# Antibody loops against a four helix bundle protein

The target is a four helix bundle protein from a Saprospiraceae bacterium.

Target sequence: MIEKMHFGYERLFVWKEAKSLTVAIYELTRSFPEDEKFGLSSQLRRSIASVTYNLAEGSTRVTKREQARFVEIAFGSLIESASQLDVAKDLFYLDIESHKSLKMKYVKLSHQIIRYRKGILQREDIT

Starting antibody Fv, numbered sequentially along each chain: VH: EVQLVESGGGLVQPGKSLKLSCEASGFTLKYYPMHWVRQAPGRGLESVAYINMDGDDIKYADAVKGRFTVSRDNAKNLLFLQMNILKSEDTAMYYCARIDVRRHYWGQGTMVTVSS VL: DIQMTQSPSSLPASLGDRVTINCQASQDFGQRVNWYQQKPGKAPKLLIYYANHLADGVPSRFSGSGSGRDSSFTISSLESEDIGSYYCQQEYDGKLTFGPGTKLEIK

Predicted starting complex, target first:
Amino acid sequence: MIEKMHFGYERLFVWKEAKSLTVAIYELTRSFPEDEKFGLSSQLRRSIASVTYNLAEGSTRVTKREQARFVEIAFGSLIESASQLDVAKDLFYLDIESHKSLKMKYVKLSHQIIRYRKGILQREDIT
Amino acid sequence: EVQLVESGGGLVQPGKSLKLSCEASGFTLKYYPMHWVRQAPGRGLESVAYINMDGDDIKYADAVKGRFTVSRDNAKNLLFLQMNILKSEDTAMYYCARIDVRRHYWGQGTMVTVSS
Amino acid sequence: DIQMTQSPSSLPASLGDRVTINCQASQDFGQRVNWYQQKPGKAPKLLIYYANHLADGVPSRFSGSGSGRDSSFTISSLESEDIGSYYCQQEYDGKLTFGPGTKLEIK
């Protein structure tokens, strides 16, 4: 019974990918210096989580325009988060190989979000 | 606390196979690249294998290419090293390691002895 | 594979001495070189990461420097607990490369 109770976003591929990346960033930032707890660690966690949360909220909206608007906010948060990840690498908080692996996931998700938004806007409302 | 525990070492004849395991606890293995490093008795450290977090980028030392295979089971928090066609020069203490920038975590090692 | 060398290979020193160990790589590592201490029968312990950053819990008498292909490691005032082997280590394209080691002995 509990397995059958779910929200629409739970089936959304871009949301699943964003959530997975959010968890990865939470794990990564546990190894950042303690003095970044309220700095880059907090900022990076917030930006990547915003991708996940905005995709979920957008999935509840009635109009395709509103759905697309939340997807645009999610995309912007993803770009902000990618920039923060680059800074973490340059500050030596993140090794180059882990940065490469994570950055590729960011790029892949960005393309998935773009396609998702395009799909929303191409849907026809027929009277 | 992060812990790594190697197992599967032992005495084995040349040409035989052995599989090492590394059990990770205190962290979720799937988010981290992992390494196997060995040290022959009285000798220095030598990297053996590297595997990235997704298992799709793998590197080996030249001395073990074609004979050793690194793999991971992220669901079980396990890292493996399959060692085939063992040679006497493979005799060493084998460590699994997680190499973050600021903190490095090593197991206590498992000894592999290849002798006739 | 990338080659790394260390000098000296063995270093007898007296308590209180300033000790320096040098490391050279065949490939430019930028700042991505680490220094380890290893006690007999123990796993290596990280002392210095990325050329000149002190690892957590490592005494301030330890320091490192370098970039490109050259790095040095210094103990400002040798203590008896510093006996052991010391290794530099570089990472390139996921592969770790270690120097051959320097055995530090108190004379």

All structures here are computed, so read every effect on binding as a prediction rather than a measurement.

## The loops facing target Glu27 and Ser31

For the first design, heavy Y32F + light R32N, the prediction is much looser binding than with the starting antibody, the current lead. Heavy Tyr32, in CDR-H1, hydrogen-bonds to the backbone of target Glu27, whereas phenylalanine lacks the hydroxyl and only grazes that residue. In CDR-L1, light Arg32 rests against target Ile96, but the shorter asparagine finds no lasting partner. Either loss could matter.

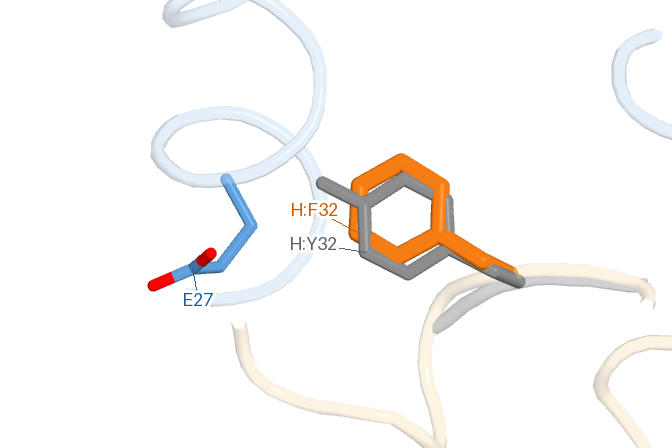
Heavy Y32F beside target Glu27, with the old side chain in gray, the new one in orange and the target in blue. Here and below, any dashes link polar atoms that lie close in one sampled model; the text counts only contacts that most of the models share.

Next comes heavy N52T + heavy R102S, and predicted binding worsens sharply. In the current lead, heavy Asn52 just brushes target Ser101, while heavy Arg102, in CDR-H3, hydrogen-bonds to the backbone of target Ser31 and lies against target Pro33. Removing the long arginine seems the likelier cause, but this design cannot be placed reliably on the target, so its contacts are unknown.

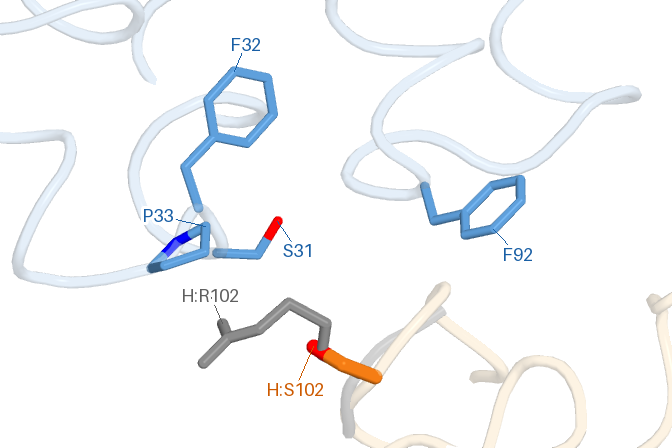
Heavy R102S, overlaid on the earlier design's pose, near target Ser31, Phe32, Pro33 and Phe92.

In the presence of heavy Y31N + heavy D100E, modeled binding appears greatly diminished. The ring of heavy Tyr31 covers target Val23, Ala24 and Glu27 along a helix. Asparagine still meets target Ala24 and hydrogen-bonds to target Glu27, but lets go of target Val23. Heavy residue 100 skims target Ser31 with either acid. Perhaps a hydrogen bond is poor compensation for broad aromatic contact, although the two edits are not separated.

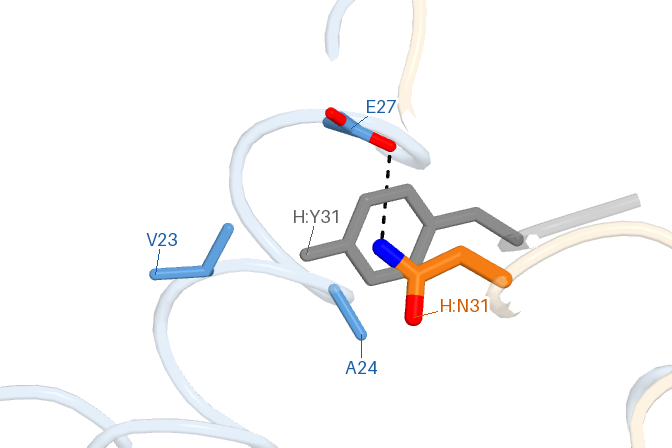
Heavy Y31N with target Val23, Ala24 and Glu27.

When you put heavy R102W + light Y50N into the binder, predicted affinity falls steeply. The edits replace the arginine that holds target Ser31 and Pro33, and the CDR-L2 ring that leans on target Phe92. Rigid tryptophan may be unable to follow arginine's path, and asparagine offers little to an aromatic partner. No dependable model of the complex is available to test either idea.

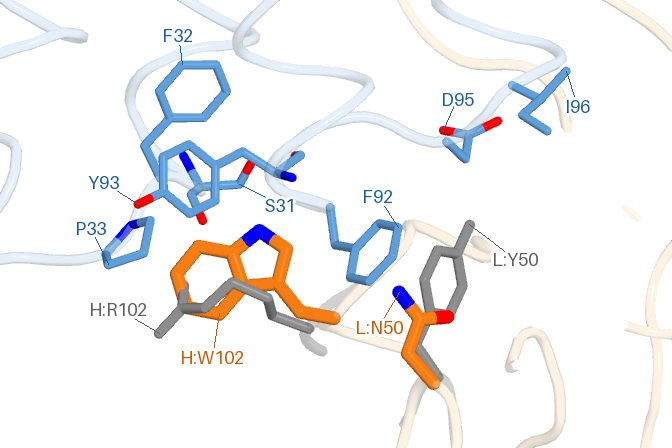
Heavy R102W + light Y50N, overlaid on the earlier design's pose, with target residues including Ser31, Pro33 and Phe92.

## The charges around target Asp95, Glu97 and Lys105

As for heavy Y50M + heavy D54L, this design is expected to bind far more loosely than the current lead. Both edits lie in CDR-H2. Heavy Tyr50 sits against target Glu97, a contact that methionine does not maintain. Heavy Asp54 forms a salt bridge with target Lys105, and leucine still touches the lysine but cannot balance its charge. Both losses plausibly contribute.

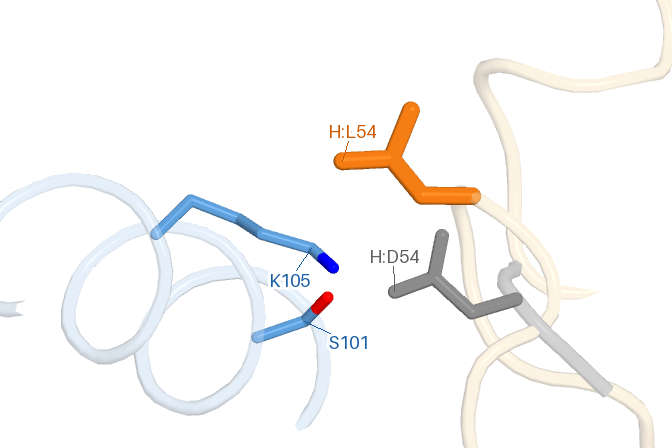
Heavy D54L with target Ser101 and Lys105.

Now consider heavy P33N + light E91K: predicted binding improves. Light Glu91, in CDR-L3, holds a negative charge close to target Asp95. Lysine turns that repulsion into a salt bridge and also lies along target Glu97. Heavy Pro33 hardly reaches target Asp95 and Ser98, whereas asparagine hydrogen-bonds to the serine. Heavy Asp57 and light Asp93 also cease to crowd target Glu97 with their negative charges.

Better charge matching is a likely explanation, though the new hydrogen bond may share the credit. Both edits are kept, and this design becomes the current lead.

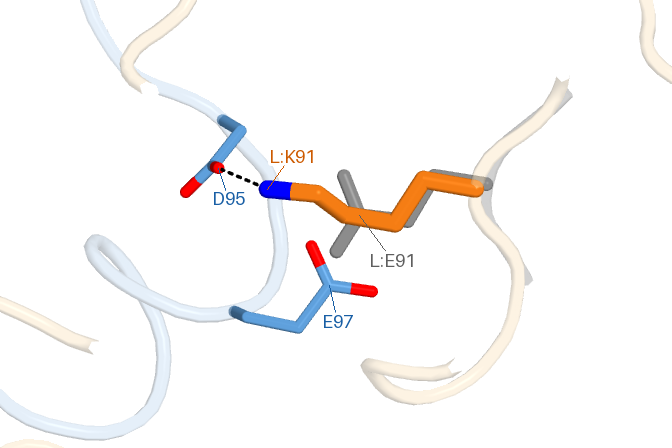
Light E91K with target Asp95 and Glu97.

## CDR-H1 and the light chain loops

With heavy Y32R + light R32E present, computed binding appears enhanced. Heavy Tyr32 hydrogen-bonds to target Glu27 in the current lead. Arginine bonds to that residue's backbone and brings a positive charge toward an acidic site, which may be the benefit. On the light chain, Glu32 gives up the contact that Arg32 makes with target Ile96 and sits near target Glu97, seemingly a poor match. Meanwhile, light Lys91 gains a salt bridge to target Glu97, and heavy Arg102 reaches target Tyr93.

The pair passes into the current lead, which does not show that each edit helps by itself.

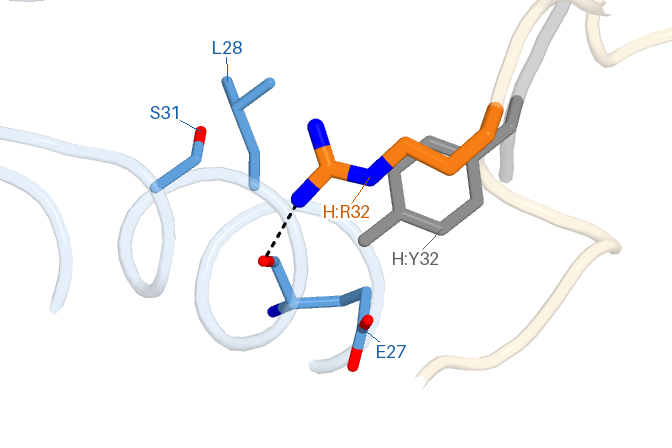
Heavy Y32R with target Glu27, Leu28 and Ser31.

When you introduce heavy Y31N + light G94A, predicted affinity falls. Heavy Asn31 again trades the tyrosine's contact with target Val23 for a hydrogen bond to target Glu27. Light Ala94 keeps the backbone hydrogen bond that glycine makes to target Glu97 and adds some packing there, while heavy Asn33 loses its bond to target Ser98. Two weaker designs now share heavy Y31N, which suggests that the ring matters without isolating its effect.

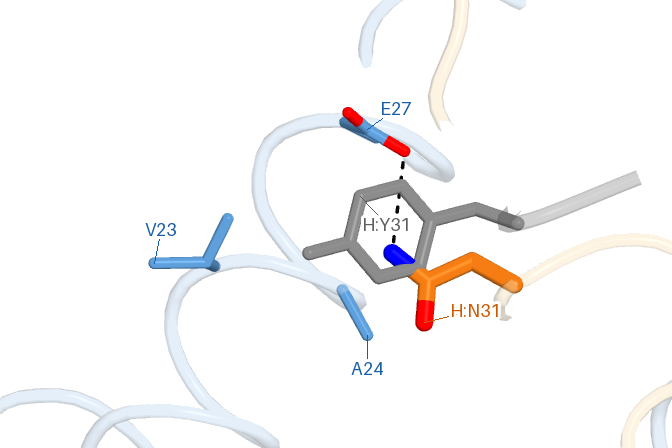
Heavy Y31N beside target Val23, Ala24 and Glu27.

Regarding heavy F27R + light G94N, the antibody is predicted to hold the target much more loosely. Heavy Phe27 has no stable target contact, and arginine in its place presses against target Arg30, bringing positive charges together. Light Asn94 touches target Glu97 but lacks glycine's backbone hydrogen bond, and light Lys91 loses its salt bridge to the same glutamate. Repulsion at one site and broken polar contacts at the other could both be responsible.

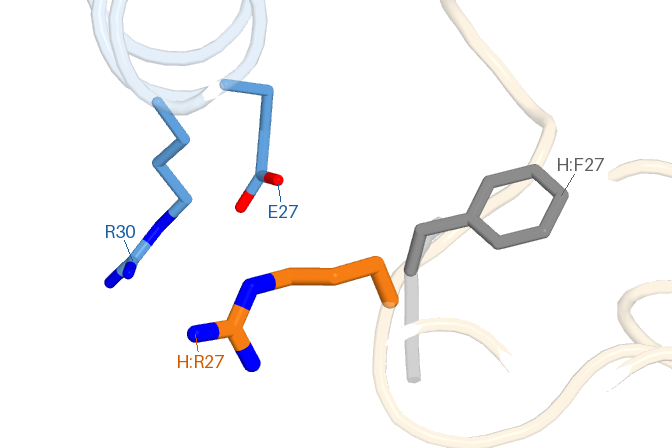
Heavy F27R with target Glu27 and Arg30.

## CDR-H3 and the target loops

The edits in question next are heavy R102W + light K91A: modeled binding worsens greatly. In the current lead, heavy Arg102 engages target Ser31, Pro33 and Tyr93, and light Lys91 pairs with target Asp95 and Glu97. Alanine cannot form those salt bridges, and tryptophan has neither arginine's charge nor its flexibility. Two anchors are probably disturbed at once, though the design's position on the target is too uncertain to confirm it.

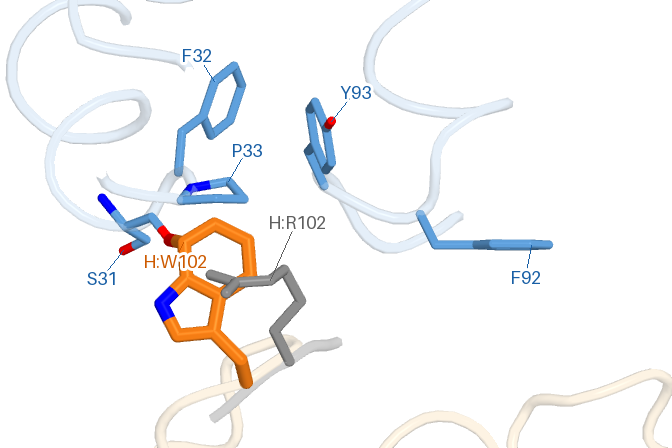
Heavy R102W with target Ser31, Phe32, Pro33, Phe92 and Tyr93.

In the presence of heavy D54E + heavy R98Q + heavy R102L, predicted binding appears much reduced. Heavy Glu54 preserves the salt bridge to target Lys105, and heavy Gln98 gives up only a glancing contact with target Ser31. Heavy Leu102 fits against target Ser31 and Tyr93, but loses arginine's hydrogen bond and its contact with target Pro33. That edit is a natural suspect, although heavy Asn33 and Met53 also lose hold of target Ser98.

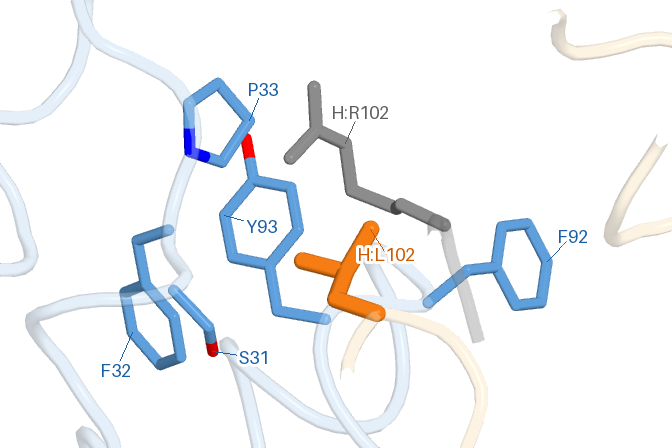
Heavy R102L with target Ser31, Phe32, Pro33, Phe92 and Tyr93.

When you make heavy N52D + heavy D100G + heavy R102N, computed affinity drops a long way. Heavy residues 52 and 100 make only marginal contact before and after. Heavy Asn102 retains the hydrogen bond to the backbone of target Ser31, but no longer lies against target Pro33 or Tyr93. The antibody also shifts, moving heavy Tyr31 off target Val23 and Glu27 and onto target Ser20, Leu21 and Leu102. The hydrogen bond alone seems insufficient to hold this design in place, and glycine may also loosen the loop.

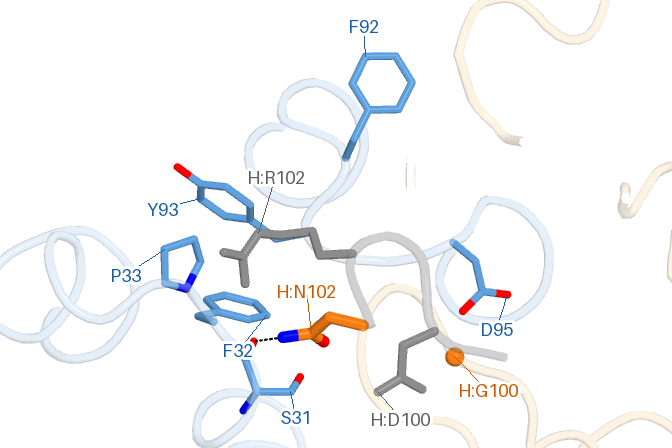
Heavy D100G + heavy R102N with target residues including Ser31, Pro33, Tyr93 and Asp95.

For heavy R32K + heavy R102K + light K91E, expect far looser binding than with the current lead. Both new lysines keep a positive charge, yet heavy Lys32 loses the hydrogen bond to the backbone of target Glu27, and heavy Lys102 loses the one to target Ser31. Arginine's flat, hydrogen-bonding guanidinium group may therefore matter beyond its charge. Light Glu91 also replaces the salt bridges to target Asp95 and Glu97 with repulsion, so the blame cannot be divided.

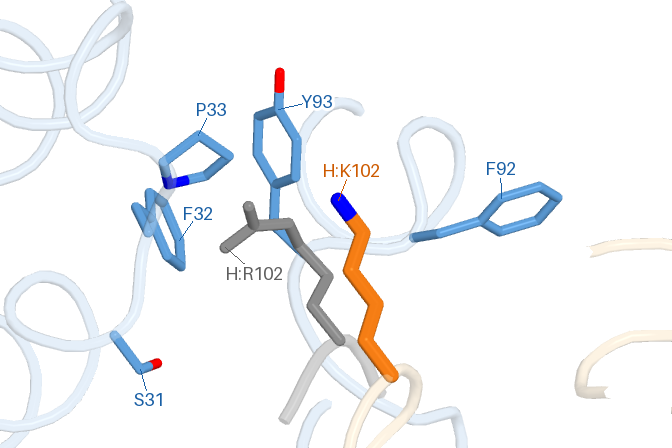
Heavy R102K with target Ser31, Phe32, Pro33, Phe92 and Tyr93.

Now take heavy T28I + heavy K30E + heavy V101A: predicted binding improves. Heavy Thr28 scarcely meets target Glu27, whereas isoleucine settles against it and adds a hydrogen bond from its own backbone. Heavy residue 30 has no persistent target contact in either form, so contacts do not explain any part it plays. Heavy Ala101 keeps valine's contacts with target Leu94 and Asp95, and exchanges target Phe92 for Tyr93.

Nearby, heavy Arg32 gains a salt bridge to target Glu27, and heavy Arg98 gains a hydrogen bond to target Ser31. The smaller alanine may let the loops sit closer, but no single edit can claim the gain. All three are kept.

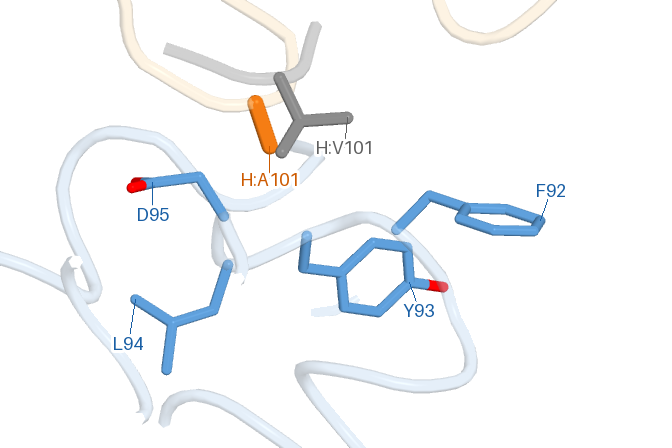
Heavy V101A with target Phe92, Tyr93, Leu94 and Asp95.

## The interface as a whole

The best design overall carries heavy T28I + K30E + Y32R + P33N + V101A and light R32E + E91K. It is predicted to bind far more tightly than the starting antibody.

Final sequence: VH: EVQLVESGGGLVQPGKSLKLSCEASGFILEYRNMHWVRQAPGRGLESVAYINMDGDDIKYADAVKGRFTVSRDNAKNLLFLQMNILKSEDTAMYYCARIDARRHYWGQGTMVTVSS VL: DIQMTQSPSSLPASLGDRVTINCQASQDFGQEVNWYQQKPGKAPKLLIYYANHLADGVPSRFSGSGSGRDSSFTISSLESEDIGSYYCQQKYDGKLTFGPGTKLEIK

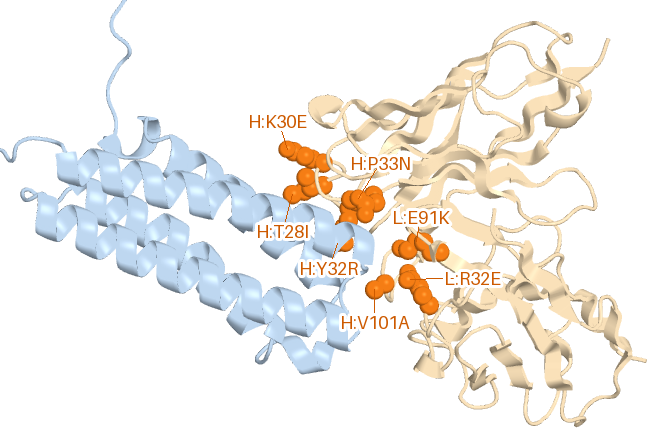
The final complex, with the target in pale blue, the binder in pale orange and the side chains that differ from the start as orange spheres.

The predictions favor opposite charges facing the target's charged sites: light Lys91 for target Asp95 and Glu97, heavy Arg32 for target Glu27, and an acid at heavy position 54 for target Lys105. They also favor arginine at heavy position 102, where it both bonds to the backbone of target Ser31 and stretches along target Pro33 and Tyr93. Every design that replaces it fares far worse, though always alongside other edits.

Around these anchors, the models prefer aromatic rings at heavy position 31, over target Val23 and Ala24, and at light position 50, against target Phe92. The best combination also has nonpolar heavy Ile28, hydrogen-bonding heavy Asn33, small heavy Ala101 and light Gly94, whose backbone binds target Glu97.

The predictions argue against an acid at light position 91, a positive charge beside target Arg30, small amides in place of the contacting rings, and lysine as a stand-in for heavy Arg32 or Arg102. Since no edit is tested alone, these preferences are best supported in combination.